The target was a YARHG domain-containing protein from Cyanophyceae.

Target sequence: MGYGWLSQRRITEAELDGRNALSLDLLRNAVFARHGRRFVNSTLQDYFNSQPWYTPRYNPEQFPARLLTPIERHNVDTILRYQERTGQRYF

Starting nanobody, numbered sequentially along the chain: QVQLVESGGGLVQAGGSLRLSCAASGFTVSDYSSYWYRQAPGKEREWVAAILTSDGSTRYADSVKGRFTISRDNAKNTVYLQMNSLKPEDTAVYYCNVFRRIGPYIEINYWGQGTQVTVSA

In silico complex, binder last:
């Protein structure tokens, strides 16, 4: 399981250095995927469908906000802030 | 209904200038962070510039700092990229993009169709 650490500890923006736009998008979206969120973007959905740990449960518009822990919210926000400053979005 | 349309591209000699426009319809562009990206043939799309929703601050890729300026005219619902001191390396299709996160889980992301910029030596 390559994404479990996003639920275990708060990351820093420095840890994101060296990642490309695709990797950053996958990290951010993996937090939602670990809780069973489906994705509108078909490439993103195909990626997570290929992951043995992924169990889709919720359409994006029905995803319960309360499922994310404070650590996970921090990590999603940290990745997004990094992406906004660097322009590194793939999707 | 929702649309971003880039314009202002063309052929220009090295050292010249162009101003790209990105006209938004179907939504208010100032509600979104706005971006310019470019893609040269056979290369990955790369980020060029951003103007952020939160404070209107601007950011630039190192390759264009000091030469390019992103701006926004809210009355015209339009984002601009002023490109000065153009180089052959700037040759690419330039894309306008807007992005907004509504709460922690909904992301809205629109892309334009692109405008060609060709810089001759």
């Amino acid at each position: 399981m390559g994404y479990g650490w996003l639920s275990q500890r708060r990351i820093t923006e420095a840890e994101l250095d060296g990642r490309n736009a695709l990797s950053l998008d996958l990290l951010r979206n993996a937090v939602f995927a670990r809780h069973g969120r489906r994705f509108v973007n078909s490439t993103l959905q195909d990626y997570f469908n290929s992951q043995p740990w992924y169990t889709p449960r919720y359409n994006p518009e029905q995803f319960p906000a309360r499922l994310l822990t404070p650590i996970e919210r921090h990590n999603v926000d940290t990745i997004l802030r990094y992406q906004e400053r660097t322009g590194q979005r793939y999707f | 209904q929702v649309q971003l349309v880039e314009s202002g591209g063309g052929l220009v000699q090295a050292g010249g200038s162009l101003r790209l426009s990105c006209a938004a319809s179907g939504f208010t562009v100032s509600d979104y962070s706005s971006y310019w990206y470019r893609q040269a043939p056979g290369k990955e799309r790369e980020w060029v510039a951003a103007i952020l929703t939160s404070d209107g601050s601007t950011r630039y890729a190192d390759s264009v700092k000091g030469r390019f300026t992103i701006s926004r005219d809210n009355a015209k619902n339009t984002v601009y990229l002023q490109m000065n001191s153009l180089k052959p390396e700037d040759t690419a299709v330039y894309y306008c993009n807007v992005f907004r996160r509504i709460g922690p889980y909904i992301e809205i992301n629109y892309w334009g169709q692109g405008t060609q910029v060709t810089v001759s030596a």

All structures and binding outcomes here were predicted in silico, not measured.

The first trial made the replacement Y35F in the nanobody's CDR1. The starting design had no reliable pose, so Y35 had no identifiable partner on the target. Predicted binding was weaker. The variant also failed to dock convincingly, leaving no contacts to explain the cost of removing the hydroxyl.

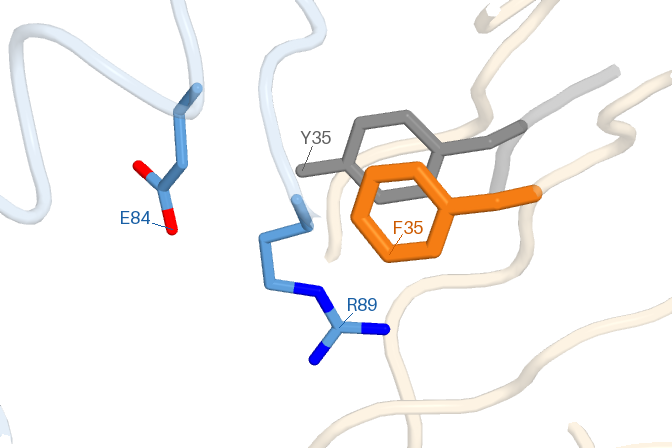
Y35F near target E84 and R89, with the old side chain gray, the new one orange and target residues blue. Here and below, any dashes link polar atoms that lie close in one sampled model; some don't hold up in repeat predictions, and the text doesn't count them.

The second trial made R101Q/N109G in CDR3 of the starting design, where neither residue had known contacts. The calculation disfavored the pair. Removing a positive charge and a small amide side chain still gave no dependable pose.

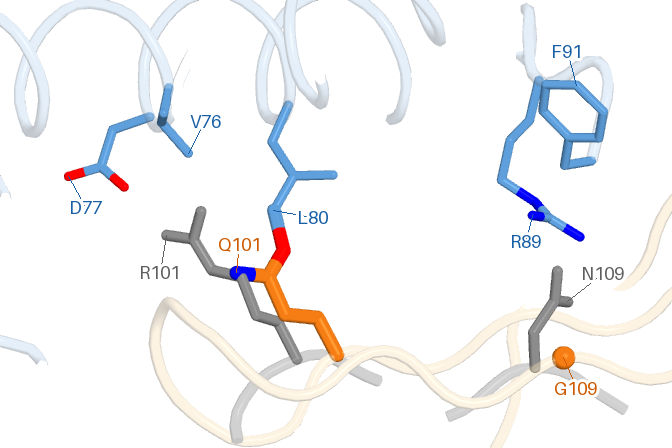
R101Q/N109G with target V76, D77, L80, R89 and F91.

The third trial, N97D/F99L/N109I, changed three CDR3 residues that likewise had no assignable contacts. It was expected to reduce affinity. The binding mode remained uncertain, so no structural reason could be given, and the starting design stayed the incumbent.

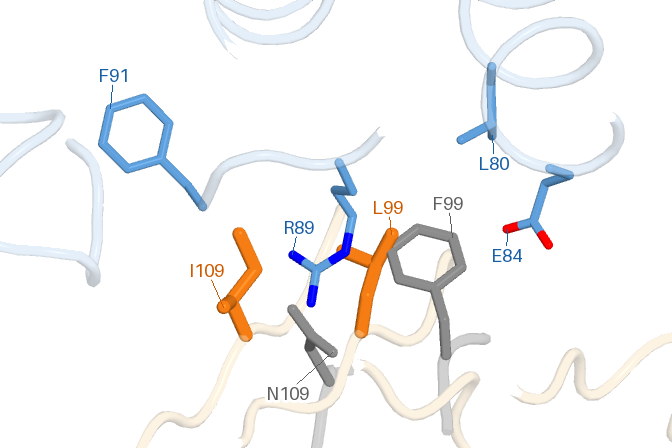
F99L and N109I with target L80, E84, R89 and F91.

The fourth trial made R101Y/I102V, again at CDR3 positions without established partners. This design was predicted to bind far more tightly and became the incumbent. A credible pose emerged, with binder Y101 lying against target R28, F32, V76 and L80 and hydrogen bonding to R28, while V102 made no consistent contact. Tyrosine plausibly suited this helical patch because its ring could cover hydrophobic side chains while also offering a polar group, whereas arginine would have brought a positive charge toward R28. The contacts pointed to Y101, although the two replacements were not tested separately.

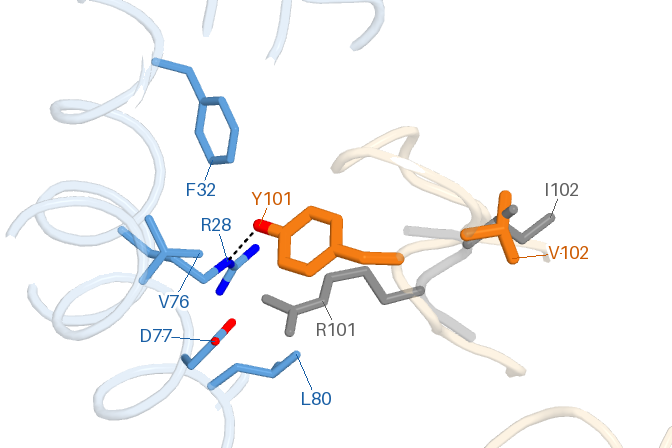
R101Y/I102V with target R28, F32, V76, D77 and L80.

The fifth trial made N97Q/Y101P/P104I in CDR3. In the incumbent, N97 hydrogen bonded to target R89, Y101 covered the patch around F32, and P104 rested on target A65. The combination was predicted to be severely damaging, and the pose was no longer reliable. Losing the aromatic ring at 101 was a likely contributor, though moving a proline within the loop and lengthening residue 97 could also have mattered.

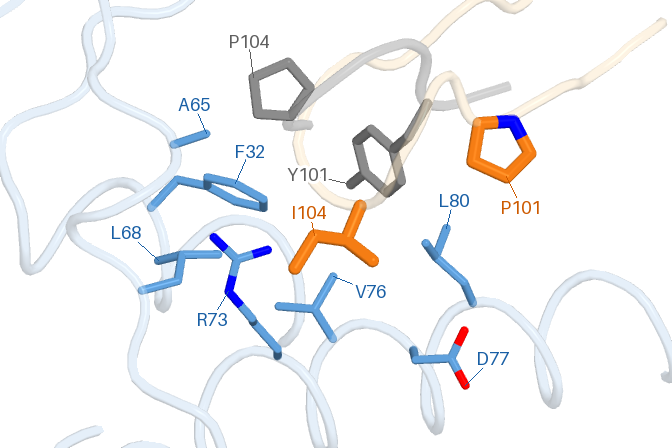
Y101P and P104I with target F32, A65, L68, R73, V76, D77 and L80.

The sixth trial was L52P/F99Y/Y105M. L52 in CDR2 touched target E84, and F99 in CDR3 lay against target L80 and R89. Y105, also in CDR3, nestled among target F32, L68, R73, V76 and D77 and hydrogen bonded to D77. Predicted binding was much weaker. P52 and Y99 kept their predecessors' partners, and Y99 added a hydrogen bond to target R28, but Y101 lost its hold on that arginine and M105 touched only target E61. New hydrogen bonds from binder S33 and S54 to target E84, and from binder Y37 to target R89, did not compensate. Vacating the Y105 site probably cost more than these polar contacts returned.

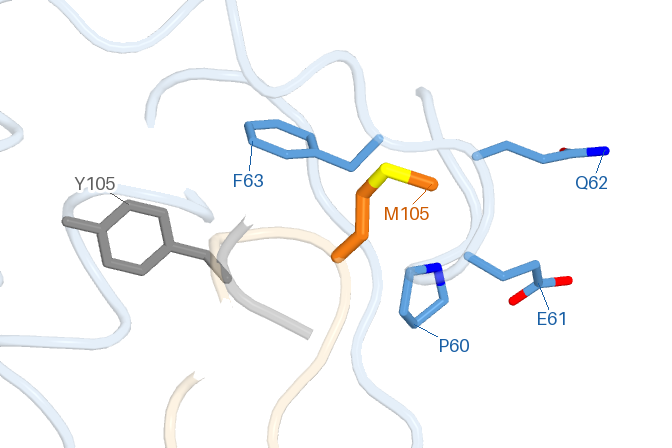
Y105M with target P60, E61, Q62 and F63, the old binder laid onto the new pose.

The seventh trial, N97Q/Y105I, altered the binder's hydrogen-bond partner for target R89 and the ring lying among target F32, L68 and V76. The calculation strongly disfavored it and gave no trustworthy pose. A branched isoleucine may have been unable to fill the space of a flat ring, or glutamine may have been too long for position 97.

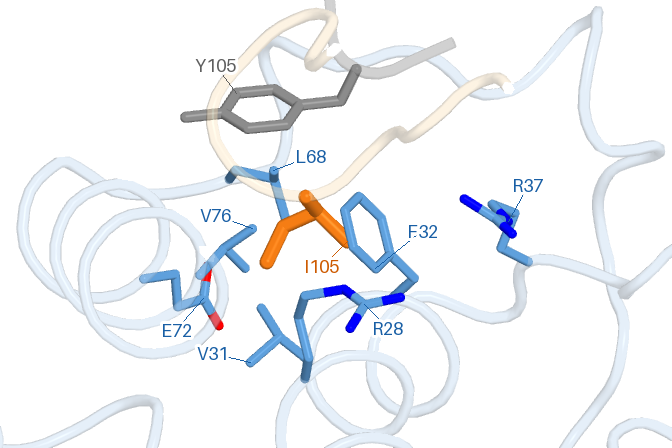
Y105I with target R28, V31, F32, R37, L68, E72 and V76, the variant laid onto the earlier design's pose.

The eighth trial made L52I/S54R/P104N. In CDR2, L52 touched target E84 and S54 had no lasting contact, while P104 in CDR3 sat on target A65. The set was predicted to be advantageous, and all three replacements passed into the new incumbent. I52 and N104 retained the old partners. R54 formed a salt bridge with target E84 and lay against target R81, and framework W111 gained contact with target F91. A long cationic side chain reaching an acid that serine had not steadily engaged was an attractive explanation, but no variant isolated it.

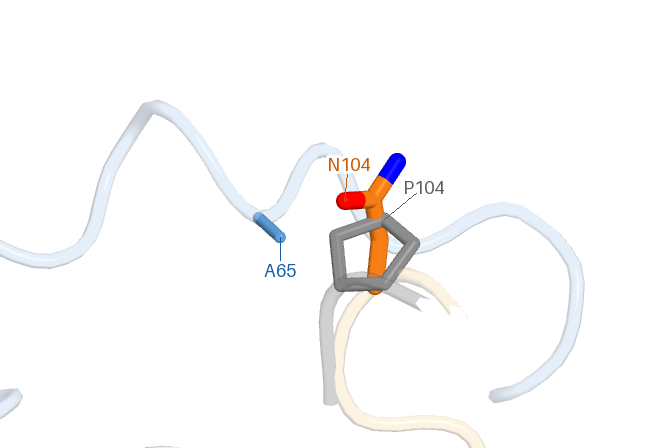
P104N beside target A65.

The ninth trial made the single replacement Y101D, at the tyrosine that contacted target R28, F32, V76 and L80. It was expected to reduce affinity sharply. D101 kept only the contact with L80 and placed its negative charge near target D77. A new backbone hydrogen bond between binder Y105 and target R37 did not offset this. The result directly supported the importance of Y101, probably because this site needed broad nonpolar coverage and a short carboxylate supplied repulsion instead.

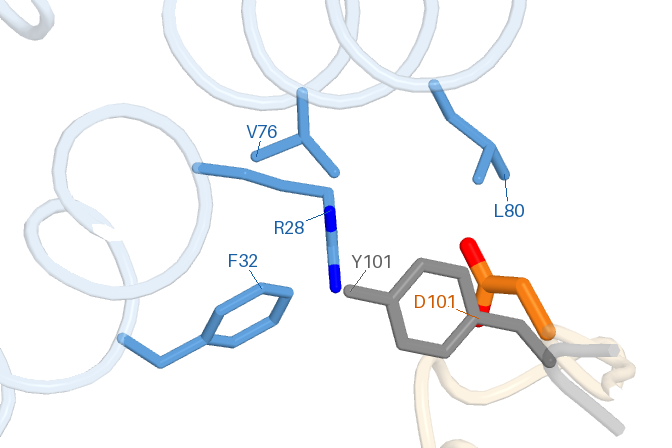
Y101D with target R28, F32, V76 and L80.

The tenth trial was S33K/Y105S. S33 in CDR1 only grazed target E84, whereas Y105 lay against target F32, L68, R73 and V76 and hydrogen bonded to D77. The variant was predicted to bind far more weakly and had no well-defined pose. Serine preserved a hydroxyl at 105 but presumably lacked the reach and surface of tyrosine. Any attraction between lysine and E84 did not rescue the pair.

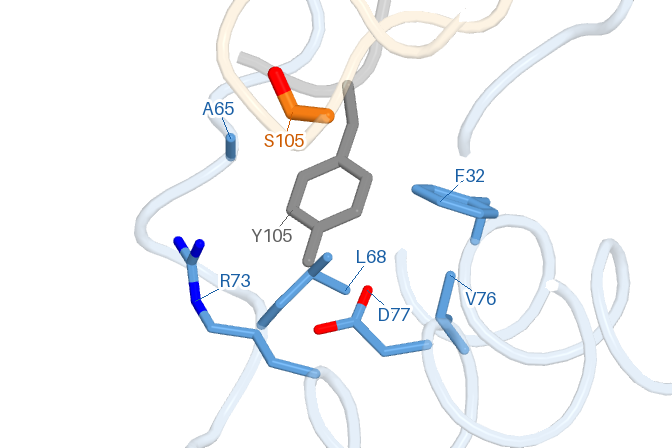
Y105S with target F32, A65, L68, R73, V76 and D77, the variant laid onto the earlier design's pose.

The eleventh trial made F99D/N109R in CDR3. F99 rested on target L80 and R89, and N109 hydrogen bonded to target R89 and the backbone of F91. Predicted binding fell steeply, and the pose shifted. D99 formed a salt bridge with R89 but approached the like-charged target E84. R109 contacted R89 and F91 and hydrogen bonded to their backbones, while bringing its own charge close to R89. Binder V102 picked up target R37, V40 and P60, but the N97 bond to R89 and the Y101 contact with R28 disappeared. Each new charge met a like charge, which, along with the lost phenyl ring, probably outweighed the gains.

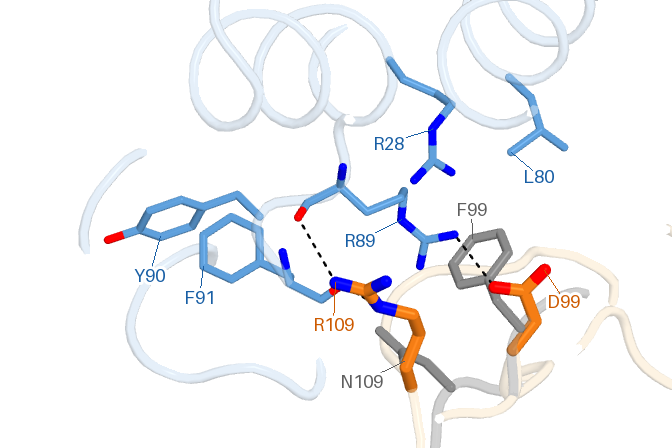
F99D/N109R with target R28, L80, R89, Y90 and F91.

The twelfth trial, S33H/N97Y/N109W, put rings in place of the serine near target E84 and the two asparagines that bonded to target R89, with N109 also reaching the F91 backbone. It was predicted to be highly damaging. No convincing pose remained. Crowding at sites that had accommodated small polar residues was a reasonable guess, though the individual effects could not be separated.

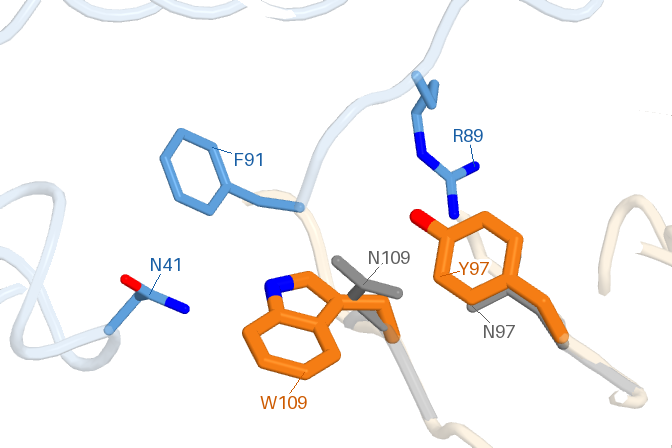
N97Y and N109W with target N41, R89 and F91, the variant laid onto the earlier design's pose.

The thirteenth trial made Y105F/N109D. The hydrogen bonds at these positions ran from Y105 to target D77, and from N109 to target R89 and the F91 backbone. The calculation heavily disfavored the variant, which could not be placed with confidence. Although both replacements nearly preserved shape, each removed a side-chain hydrogen-bond donor. That may have outweighed any attraction between aspartate and R89.

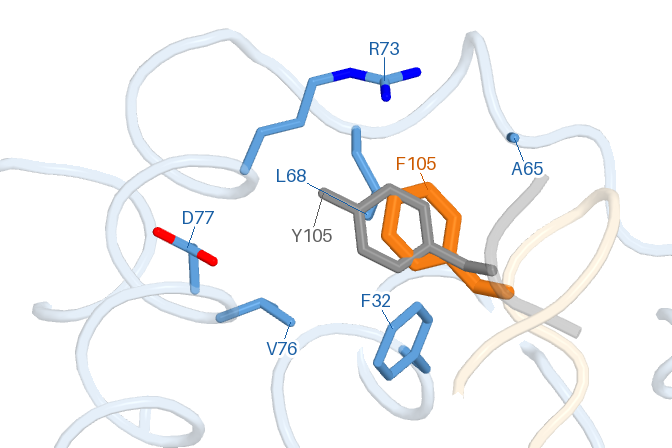
Y105F with target F32, A65, L68, R73, V76 and D77.

The fourteenth trial was N104I/Y105F, changing the CDR3 residue on target A65 and its neighbor among target F32, L68, R73, V76 and D77. Predicted binding was weaker, though the drop was smaller than in the previous trial. In a shifted pose, I104 took over target R73, V76, D77 and L80, and F105 lay against target F32, F63, A65, L68 and R73. Binder S33 and Y35 gained hydrogen bonds to target E84, and Y35 touched target G87. However, F99 left target L80 and Y101 left target R28. The more hydrophobic loop apparently found another fit at the expense of existing contacts.

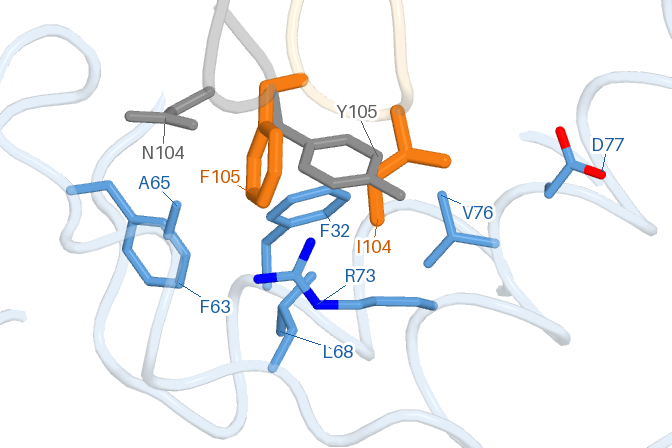
N104I/Y105F with target F32, F63, A65, L68, R73, V76 and D77.

The fifteenth trial made S33I alone, at the CDR1 serine that brushed target E84. It was expected to reduce affinity greatly, and the pose became unreliable. So slight a contact did not explain so large an effect. Isoleucine may have crowded the acid or neighboring binder loops, which would also fit the results of the variants carrying lysine or histidine here.

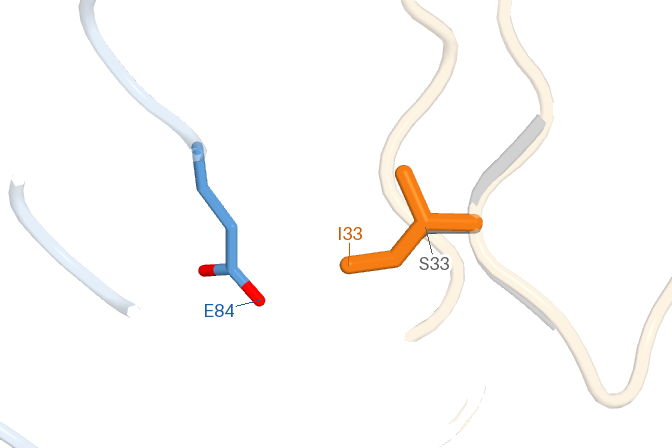
S33I beside target E84, the variant laid onto the earlier design's pose.

The sixteenth trial made N97L/N104K/Y105V, at CDR3 residues that contacted target R89, A65 and the site around F32, respectively. The variant was predicted to bind much more weakly, with no dependable pose. Leucine could not reproduce the side-chain hydrogen bond at 97, and valine offered much less surface than tyrosine. Either could have contributed, as could the added charge at 104.

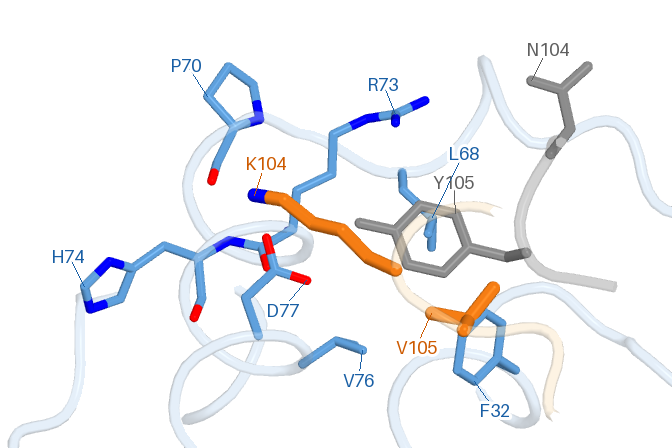
N104K and Y105V with target F32, L68, P70, R73, H74, V76 and D77, the variant laid onto the earlier design's pose.

The seventeenth trial made T58S in CDR2, where threonine had no persistent contact with the target. It was expected to enhance affinity, and the variant became the incumbent. S58 made no steady contact either, but binder R54 gained a salt bridge to target D77, while Y105 lost contact with target V76. Any benefit was probably indirect, perhaps through a small adjustment of CDR2.

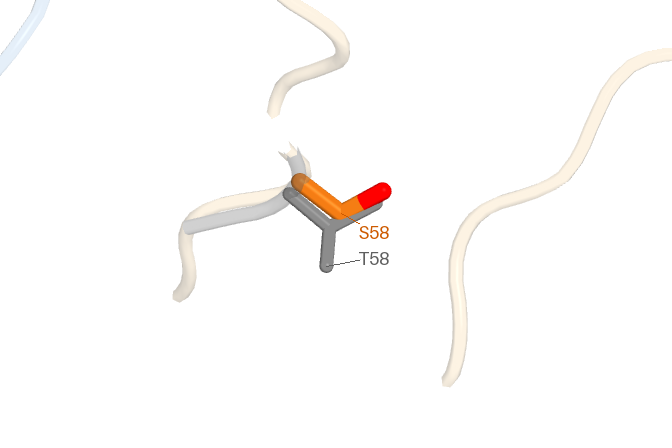
T58S, with no target residue close enough to be drawn.

The best design overall carried L52I/S54R/T58S/R101Y/I102V/P104N. It had a confidently modelled interface and was predicted to bind far more tightly than the start.

Final sequence: QVQLVESGGGLVQAGGSLRLSCAASGFTVSDYSSYWYRQAPGKEREWVAAIITRDGSSRYADSVKGRFTISRDNAKNTVYLQMNSLKPEDTAVYYCNVFRYVGNYIEINYWGQGTQVTVSA

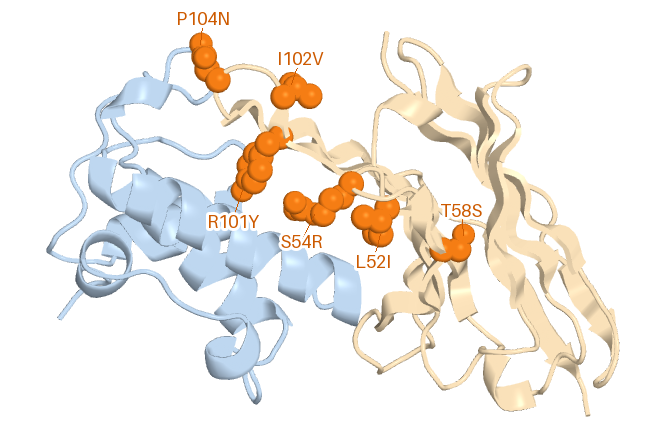
The final complex, with the target pale blue, the binder pale orange and side chains that differ from the start as orange spheres.

Against this target, the predictions favored an aromatic CDR3 covering the hydrophobic surface of the helices. Binder Y101 had the best support, spanning target F32, V76 and L80 and hydrogen bonding to R28. Y105 lay on target F32, L68 and R73, and F99 on target L80 and R89. Every variant that replaced Y105 fared worse, although each carried other replacements. Its bond to D77 was absent from the final model, so the case for its ring was clearer than that for its hydroxyl.

Around this core, the favored design placed compact amides at 97 and 109, bonding to target R89 and the F91 backbone, respectively. Binder R54 paired with target D77 and E84 despite the nearby positive charge of target R81, and binder E107 paired with target R28. Further contacts, largely unexplored by replacement, came from binder I52 on target E84, R59 on R85, N104 on A65 and I106 on E61. In the framework, R45 bonded to the target Y90 backbone, W47 lay on target T86 and G87, and W111 on target F91.

The calculation most clearly disfavored aspartate at binder position 101 and isoleucine at 33, where the small serine was the safer choice. With less certainty, it argued against giving up the rings at 99 and 105, enlarging the asparagines at 97 and 109, or adding charges beside like-charged target residues. Variants that gained polar contacts while pulling Y101 off target R28 were consistently predicted to bind more weakly.